# Editing a minibinder against a halobacterial methyltransferase

The target was a type 11 methyltransferase from Halobacteria, possibly a single domain of it.

Target sequence: MHEIGAPDADFLQADLGSNLPFDADIFDGVVSSLAFHYVREWGRLFRQLRRVLRPGGWMVFSVQHPHADFEEYEDAQNYHERERVSTTWDSFGDEVVVPAYRRPLAAMVTPALNAGFRLEQLVEPTPTEEYRRADPERYEYEATRPNFLCLRFLLPP

Starting binder, 63 residues: MKLLVILFVKDEDDFEEIKEEIQSILKEIAEKNDIEPEFVIFDNPGEKELEDLLELYKFQFEK

Computed backbone of the complex, before any changes:
């Protein structure tokens, strides 16, 4: 059987706080958008991500910037600690309070290094032009402050 | 290239409603970059999370 074109992705529910349901050395790369702050233990997470990545693979993810987190959450009391905080989501007509974990920048980088990754690039993105058009007053405020953090790690061969 | 895509799943019931939209976005990205997104776990992502996913792909694949 020949595979023609790009197949649909398989969708699977998994608990990021536990063992990922994949064999070792399966993936060439990991991409994660605004998801890791719901995981308390990043050391375990990165060891699992290392396990499923092939040597020479990579991991790219984004989170809210640790400075923005510390200023945003009412529950935040000590920047240097990992702290459980409450987020609010809009789920089609209802506000839902969801726990998350803020942490200092070091706690976002060091556990990946300890798992064997190498930090290749760190970017602190500024708001997009699309964001400026959608909310110009908010853009003027956000353009001079930290908002998001993007990290790229390599797993050496 | 096999790719693991991780998104947060907030509510399993909402997952099925937006699965096709997420699949379409990932398929378009995969075709443009010769990659195969393999697995997605997602929350009912808002517009912000979808926009960030696209920018994160640009960060990795476009210089």
């Amino acid at each position: 059987m020949h595979e023609i074109g790009a197949p649909d992705a398989d969708f699977l529910q998994a608990d990021l706080g536990s063992n990922l349901p994949f064999d070792a050395d399966i993936f060439d790369g990991v991409v994660s958008s605004l998801a890791f702050h719901y995981v308390r233990e990043w050391g375990r997470l990165f060891r699992q991500l290392r396990r499923v990545l092939r040597p020479g693979g990579w991991m790219v993810f984004s989170v809210q910037h640790p400075h923005a987190d510390f200023e945003e959450y009412e529950d935040a009391q000590n920047y240097h600690e990992r702290e459980r905080v409450s987020t609010t989501w809009d789920s089609f007509g209802d506000e839902v309070v969801v726990p998350a974990y803020r942490r200092p920048l070091a706690a976002m980088v060091t556990p990946a290094l300890n798992a064997g990754f190498r930090l290749e690039q760190l970017v602190e993105p500024t708001p997009t032009e699309e964001y400026r058009r959608a909310d110009p007053e908010r853009y003027e405020y956000e353009a001079t402050r930290p908002n998001f953090l993007c990290l790229r790690f390599l797993l050496p061969p | 290239m096999k790719l693991l895509v991780i998104l947060f799943v907030k509510d399993e019931d909402d997952f099925e409603e937006i699965k096709e939209e997420i699949q379409s976005i990932l398929k378009e990205i995969a075709e443009k970059n010769d990659i195969e997104p393999e697995f997605v776990i997602f929350d009912n992502p808002g517009e912000k999370e979808l926009e960030d996913l696209l920018e994160l792909y640009k960060f990795q694949f476009e210089k």

All structures and binding outcomes described here were predicted by a model, and none was measured.

## Trial 1: F8P and Y57F

F8P and Y57F together gave a predicted gain, and this design became the incumbent. On the binder's first strand, F8 had lain against target A35, Y38 and W89, whereas the compact proline sat by L34 and A35. In the second helix, losing the hydroxyl turned Y57's glancing contact with target V31 into steady packing by F57. A wholly nonpolar ring plausibly suited that valine better, though either edit could have produced the gain.

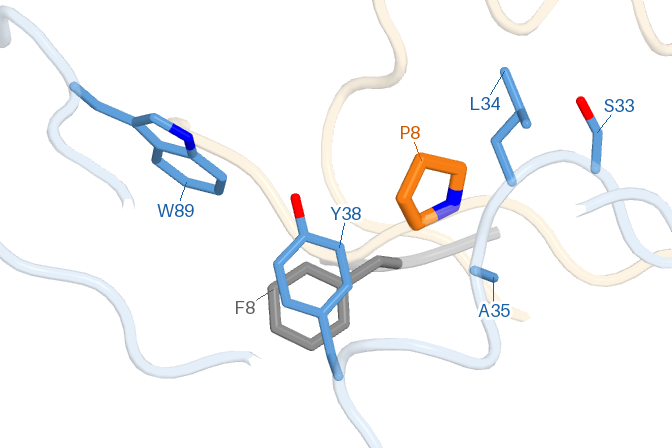
F8P, with the old side chain in gray, the new in orange, and target S33, L34, A35, Y38 and W89 in blue. Only one of the repeated predictions is pictured each time, with dashes for its possible hydrogen bonds; the text follows the consensus of the predictions, so the two can differ.

## Trial 2: D11I and P37E

With D11I and P37E, computed binding was essentially unchanged, and the incumbent stayed. Binder loop residue D11 had hydrogen-bonded to target S91, and P37, on the second strand, had grazed target A9. Neither replacement held a lasting contact, which suggested that the old interactions contributed little.

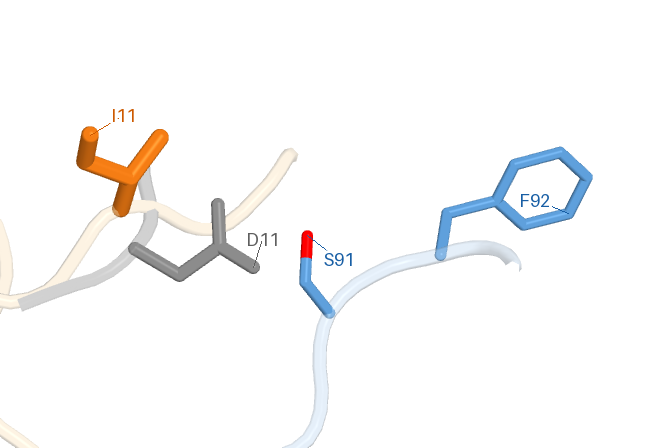
D11I beside target S91 and F92.

## Trial 3: L7Y and N44A

Computed binding went up with L7Y and N44A, and both were carried forward. On the first strand, L7 had only brushed target S33, while the larger tyrosine rested against it. Loop position 44 had no stable contact before or after. Elsewhere, binder E12 gained contacts with target S91 and F92, while I22 and Q23 lost some. The gain might have come from the tyrosine, the alanine or this wider rearrangement.

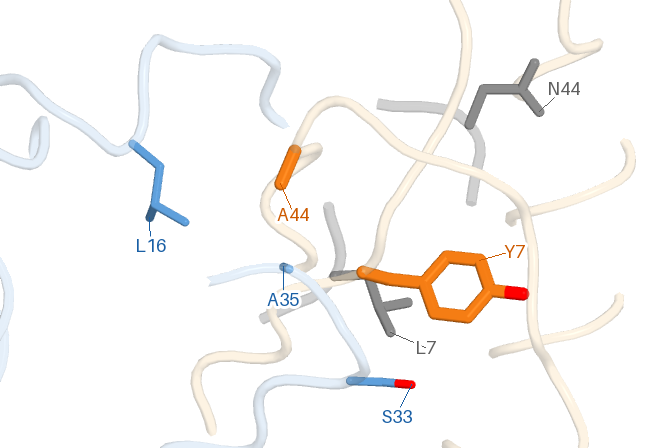
N44A and L7Y near target L16, S33 and A35, with the old binder laid onto the new pose.

## Trial 4: F15N

F15N left the binder about as likely to bind, by the model, and was not adopted. In the first helix, F15 had leaned on target F11 and Q13, and the small polar asparagine kept neither contact. Because this edit came alone, it indicated that the aromatic contact here was dispensable.

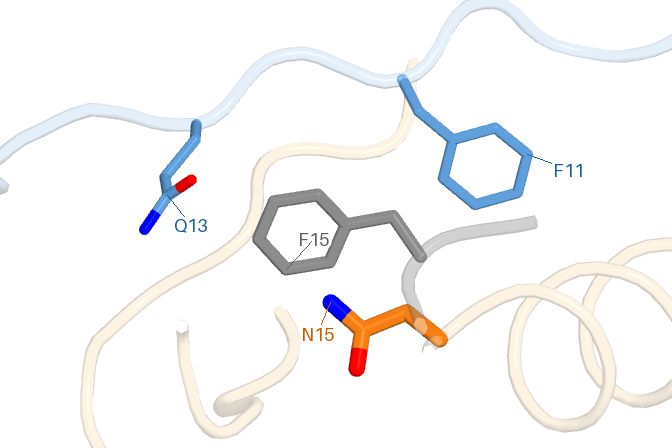
F15N beside target F11 and Q13.

## Trial 5: E12V and F59Y

E12V and F59Y brought a predicted loss and were dropped. In the first helix, valine gave up E12's hydrogen bond to target S91 and its contact with F92, merely skimming Q13. In the second helix, F59 had covered target V60, Q121, V123, C150, L151 and R152. Tyrosine added a hydrogen bond to Q121 but lost the L151 contact and a backbone hydrogen bond to R152. Its hydroxyl may have unsettled the ring on this largely nonpolar patch, but E12V could also have been responsible.

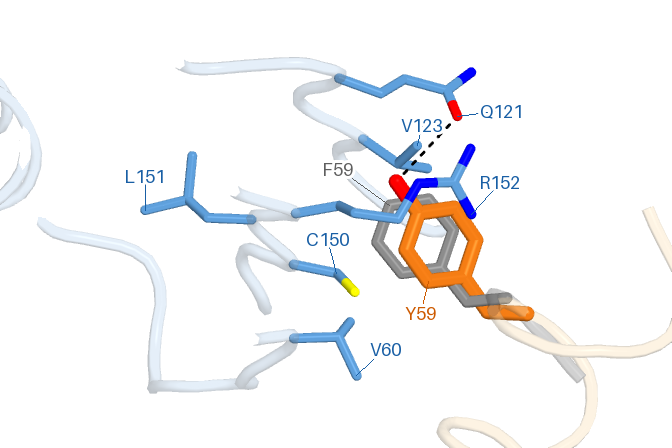
F59Y among target V60, Q121, V123, C150, L151 and R152.

## Trial 6: P8Y and L53Q

Computed binding fell sharply with P8Y and L53Q, so the incumbent held. Tyrosine left the proline's contact with target L34 and reached A35, Y38 and W89, as the original phenylalanine had. In the second helix, L53 had rested on target S33, while Q53 made a backbone hydrogen bond to it and touched L34. The pose shifted, and binder I6 lost its backbone pairing with target S33. The added ring or the polar glutamine may have disturbed how the binder was seated.

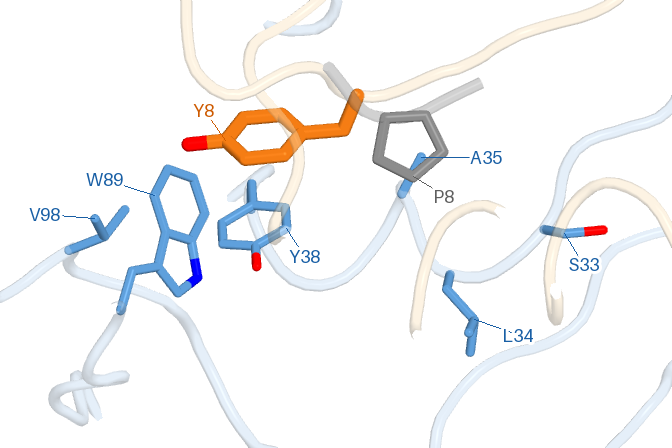
P8Y near target S33, L34, A35, Y38 and W89.

## Trial 7: E49M and D52I

By the model, E49M and D52I made the design less likely to bind, and neither was kept. Binder loop residue 49 traded contact with target L34 for F148. In the second helix, isoleucine kept L34 and added F148, but could not make D52's hydrogen bonds to target S33 and S62. The extra nonpolar contact perhaps failed to compensate for removing a small polar partner from these serines.

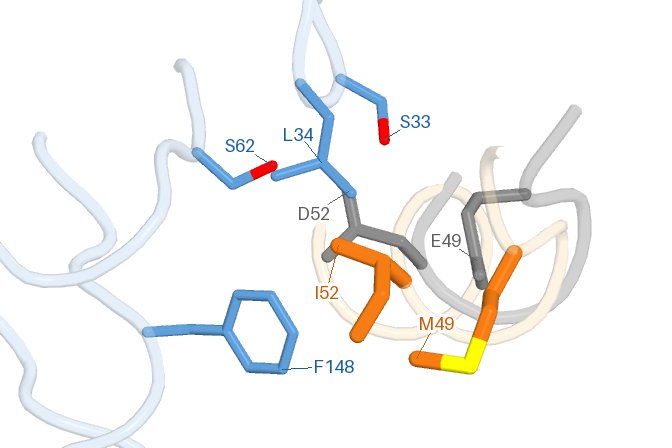
D52I and E49M near target S33, L34, S62 and F148.

## Trial 8: F15R and F59W

The pair F15R and F59W yielded a predicted gain and became part of the incumbent. Arginine lost F15's contacts with target F11 and Q13, as asparagine had. W59 kept the phenylalanine's whole patch, from target V60 and V123 to C150, L151 and R152, including the backbone hydrogen bond. The broader indole may have covered that surface more fully, but the contacts did not show why the design improved, and R15 may have contributed.

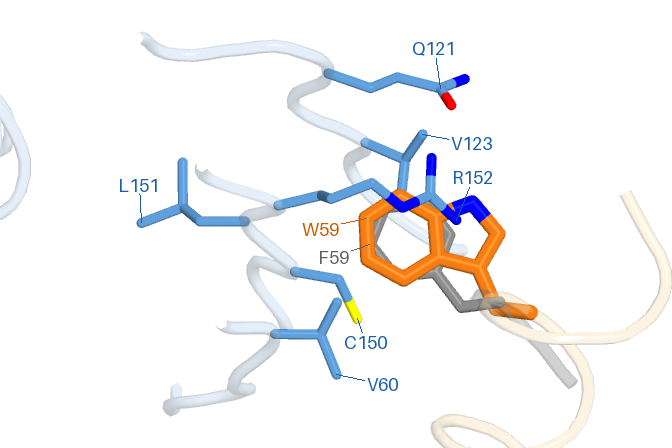
F59W among target V60, Q121, V123, C150, L151 and R152.

## Trial 9: D11R and L56F

A large predicted loss followed D11R and L56F, and the incumbent stood. D11 had by then only a faint contact with target G5, and arginine found no steady partner. In the second helix, L56 had nestled among target V31, S33, V60, F61, S62 and C150. Phenylalanine kept these except V60. Since position 11 had tolerated isoleucine, a rigid ring fitting poorly at 56 seemed the likelier cause, although the charge reversal at 11 could not be excluded.

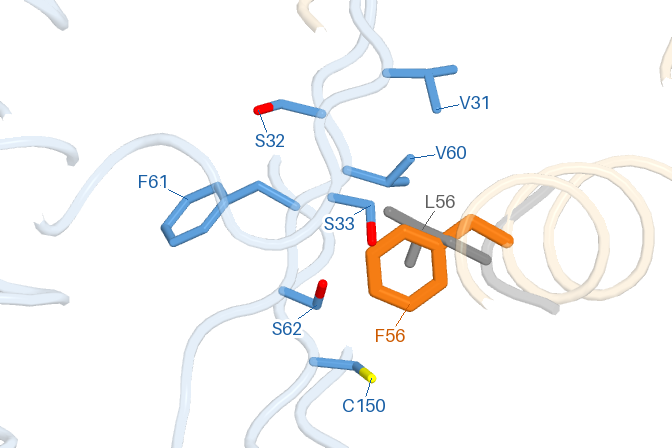
L56F among target V31, S33, V60, F61, S62 and C150.

## Trial 10: E51F and F57W

E51F and F57W, both in the second helix, left the design far less likely to bind, by the model, and were discarded. F51 removed a like-charge approach to target E130 and touched T128, while W57 retained the contact with target V31. These contacts did not explain the loss. Tryptophan may have been too bulky, or the helix may have needed its polar glutamate.

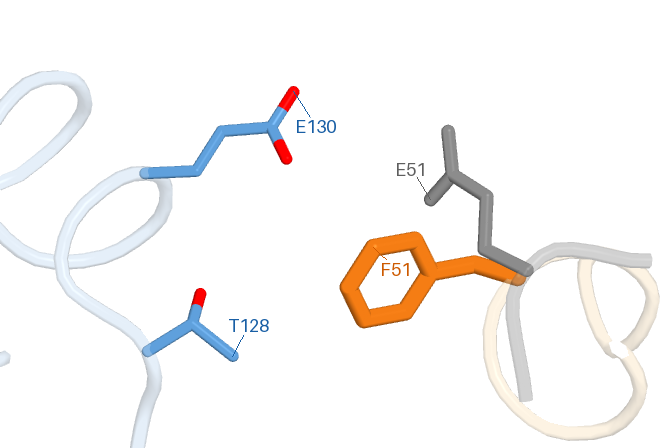
E51F beside target T128 and E130.

## Trial 11: L3V

Computed binding rose with L3V alone, making it the new incumbent. On the first strand, leucine had touched target G29 and W58, and valine kept only W58. Binder P8 gained contact with target Y38, and binder E38 with target F22 and F27, while E12 let go of target S91. Valine is shorter and favors strand geometry, so it may have helped this strand settle along the target's own.

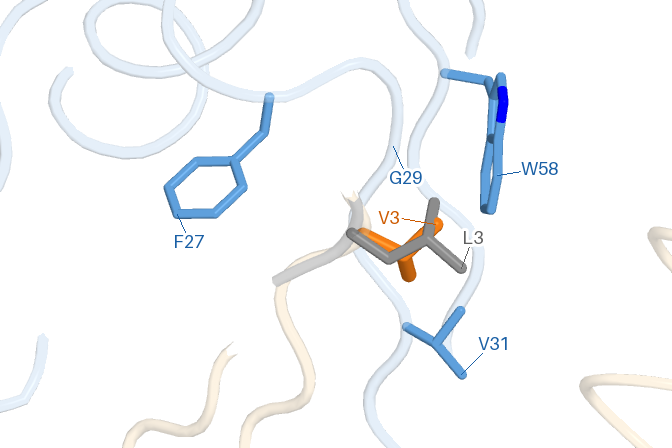
L3V near target F27, G29, V31 and W58.

## Trial 12: V40Q and D52H

V40Q with D52H produced a predicted loss, leaving the incumbent in place. On the second strand, glutamine kept V40's contact with target F22, but put a polar group against that ring. D52 had been touching only target L34, and histidine added hydrogen bonds to S33 and S62. However, the pose moved, and binder I6 lost its backbone hydrogen bond to target S32. The new bonds may have come at the expense of the overall fit.

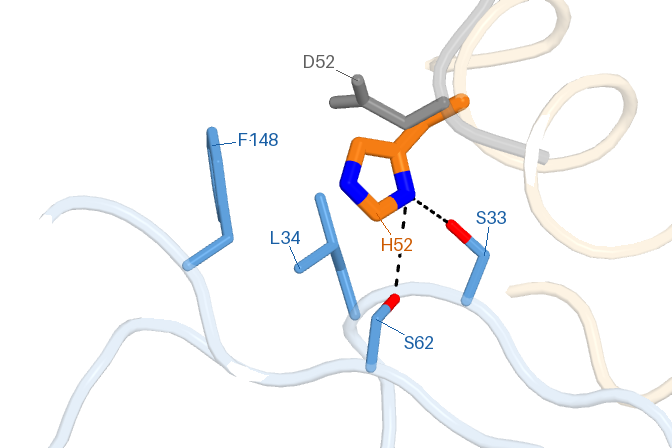
D52H near target S33, L34, S62 and F148.

## Trial 13: P45S and K63R

Computed binding dropped steeply with P45S and K63R, and both were set aside. Binder loop residue P45 had fitted against target Y38, W89 and V98, with a backbone hydrogen bond to Y38. Serine kept only W89. At the binder's end, arginine no longer showed K63's like-charge approach to target R152. Losing proline's rigid, nonpolar ring beside the aromatic side chains seemed the more plausible cause.

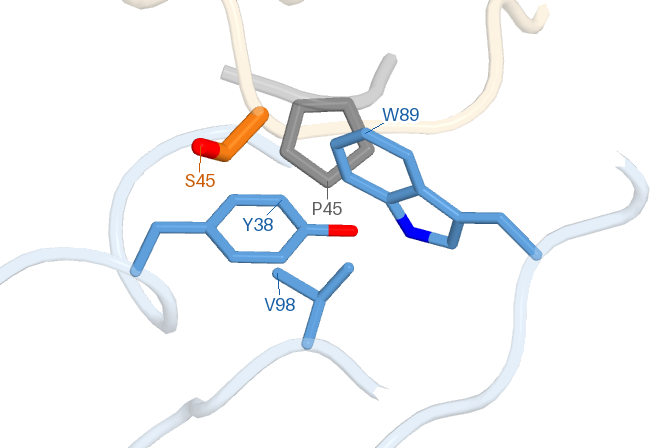
P45S near target Y38, W89 and V98, with the old binder laid onto the new pose.

## Trial 14: K10M and L53V

The model rated the design with K10M and L53V less likely to bind, so it was not retained. In the binder's loop, methionine reached target W89, where K10 had lacked a stable contact. Valine only grazed target V31 and S33, whereas L53 had sat firmly on S33, and neighboring binder residues D52 and L56 also lost contacts. The shorter side chain, less suited to a helix, may have loosened this stretch.

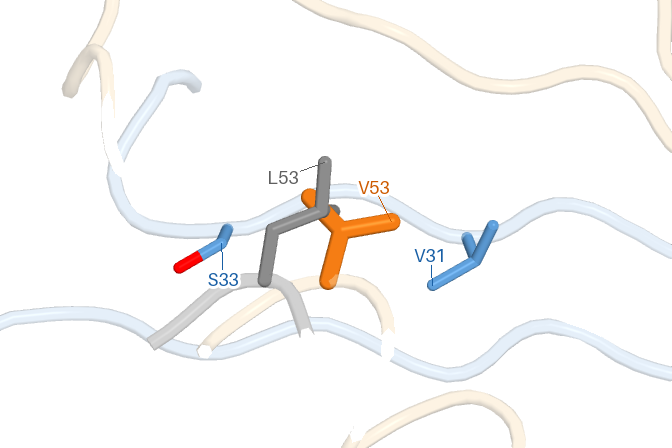
L53V beside target V31 and S33.

## Trial 15: P45S and D52H

Combining P45S and D52H led to a large predicted loss, and the incumbent remained. S45 touched target W89 and V98 but again lost Y38 and its hydrogen bond. H52 kept target L34 and added S62 and F148, with a hydrogen bond to S62. Both designs containing P45S had now fared much worse, which implicated the proline's removal without isolating it.

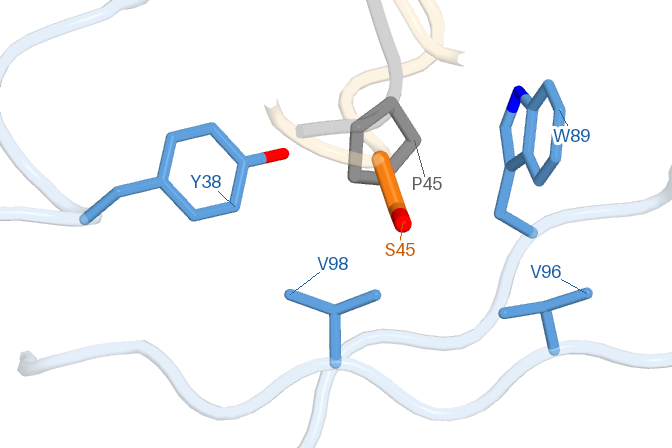
P45S near target Y38, W89, V96 and V98.

## Trial 16: I6F and F57Q

With I6F and F57Q, computed binding went far down, and neither edit survived. On the first strand, I6 had lain against target L16 and F36. Phenylalanine also reached L20, S32 and L49, but lost the backbone hydrogen bond to S32. Q57 abandoned target V31. Crowding at 6, loss of the nonpolar ring at 57, or both could have been to blame.

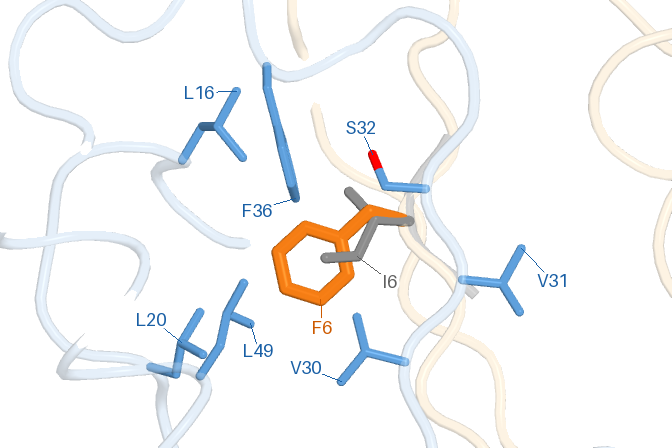
I6F among target L16, L20, V31, S32, F36 and L49.

## Trial 17: E16P and F57Y

E16P and F57Y caused a heavy predicted loss, and the incumbent was unchanged. P16 lost the glutamate's contact with target P7 and, lacking a backbone amide hydrogen, may have disrupted the first helix. Y57 weakened the contact with target V31, reversing the change seen in trial 1. Either effect could have mattered.

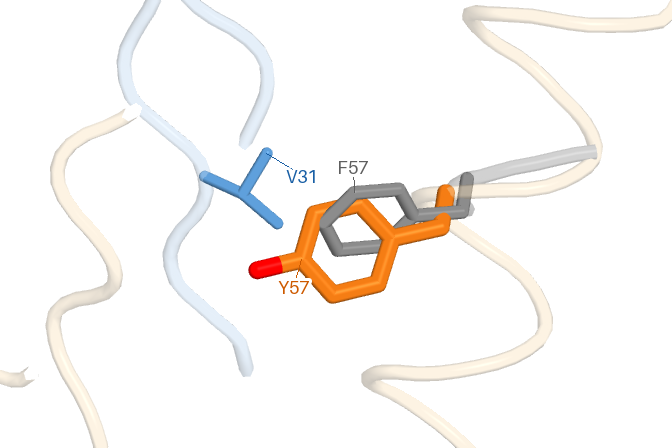
F57Y beside target V31.

## The resulting design

The best design came from trial 11 and carried L3V, L7Y, F8P, F15R, N44A, Y57F and F59W. It showed a large predicted gain over the start, with a confidently modelled interface.

Final sequence: MKVLVIYPVKDEDDREEIKEEIQSILKEIAEKNDIEPEFVIFDAPGEKELEDLLELFKWQFEK

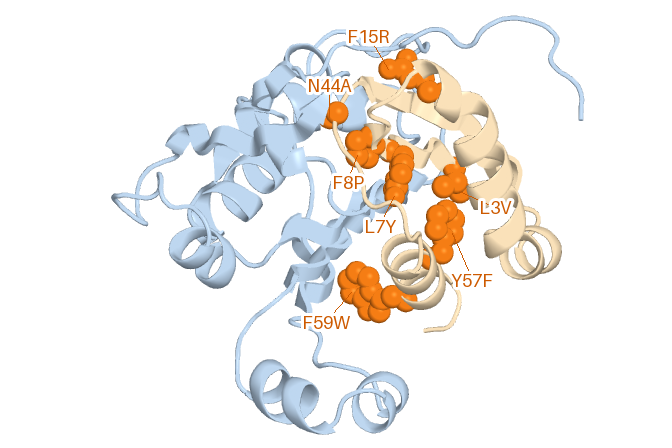
The final complex, with the target in pale blue, the binder in pale orange, and side chains that differ from the start as orange spheres.

## What the predictions favor for this target

The predictions favor a first strand that pairs its backbone with target D28 to S32 through binder K2, L4 and I6. Compact nonpolar side chains suit it: V3 by target W58, I6 by L16 and F36, and P8 by A35 and Y38. Binder L4 and V40 cover target F22, while P45 supplies a rigid ring against target Y38, W89 and V98.

On the second helix, they favor a small aspartate at 52, leucines at 53 and 56, phenylalanine at 57 against target V31, and tryptophan at 59 across target V60, V123 and C150. Contacts from binder positions 11 and 15 appear dispensable.

They argue against larger rings at 6, 8 or 56, serine at 45, proline in the first helix, and polar or bulkier replacements for F57. These warnings rest on paired edits and remain inferences. Added contacts or hydrogen bonds often accompanied a predicted loss, so the model appears to favor side chains that fit without disturbing the strand pairing or the seating of the second helix.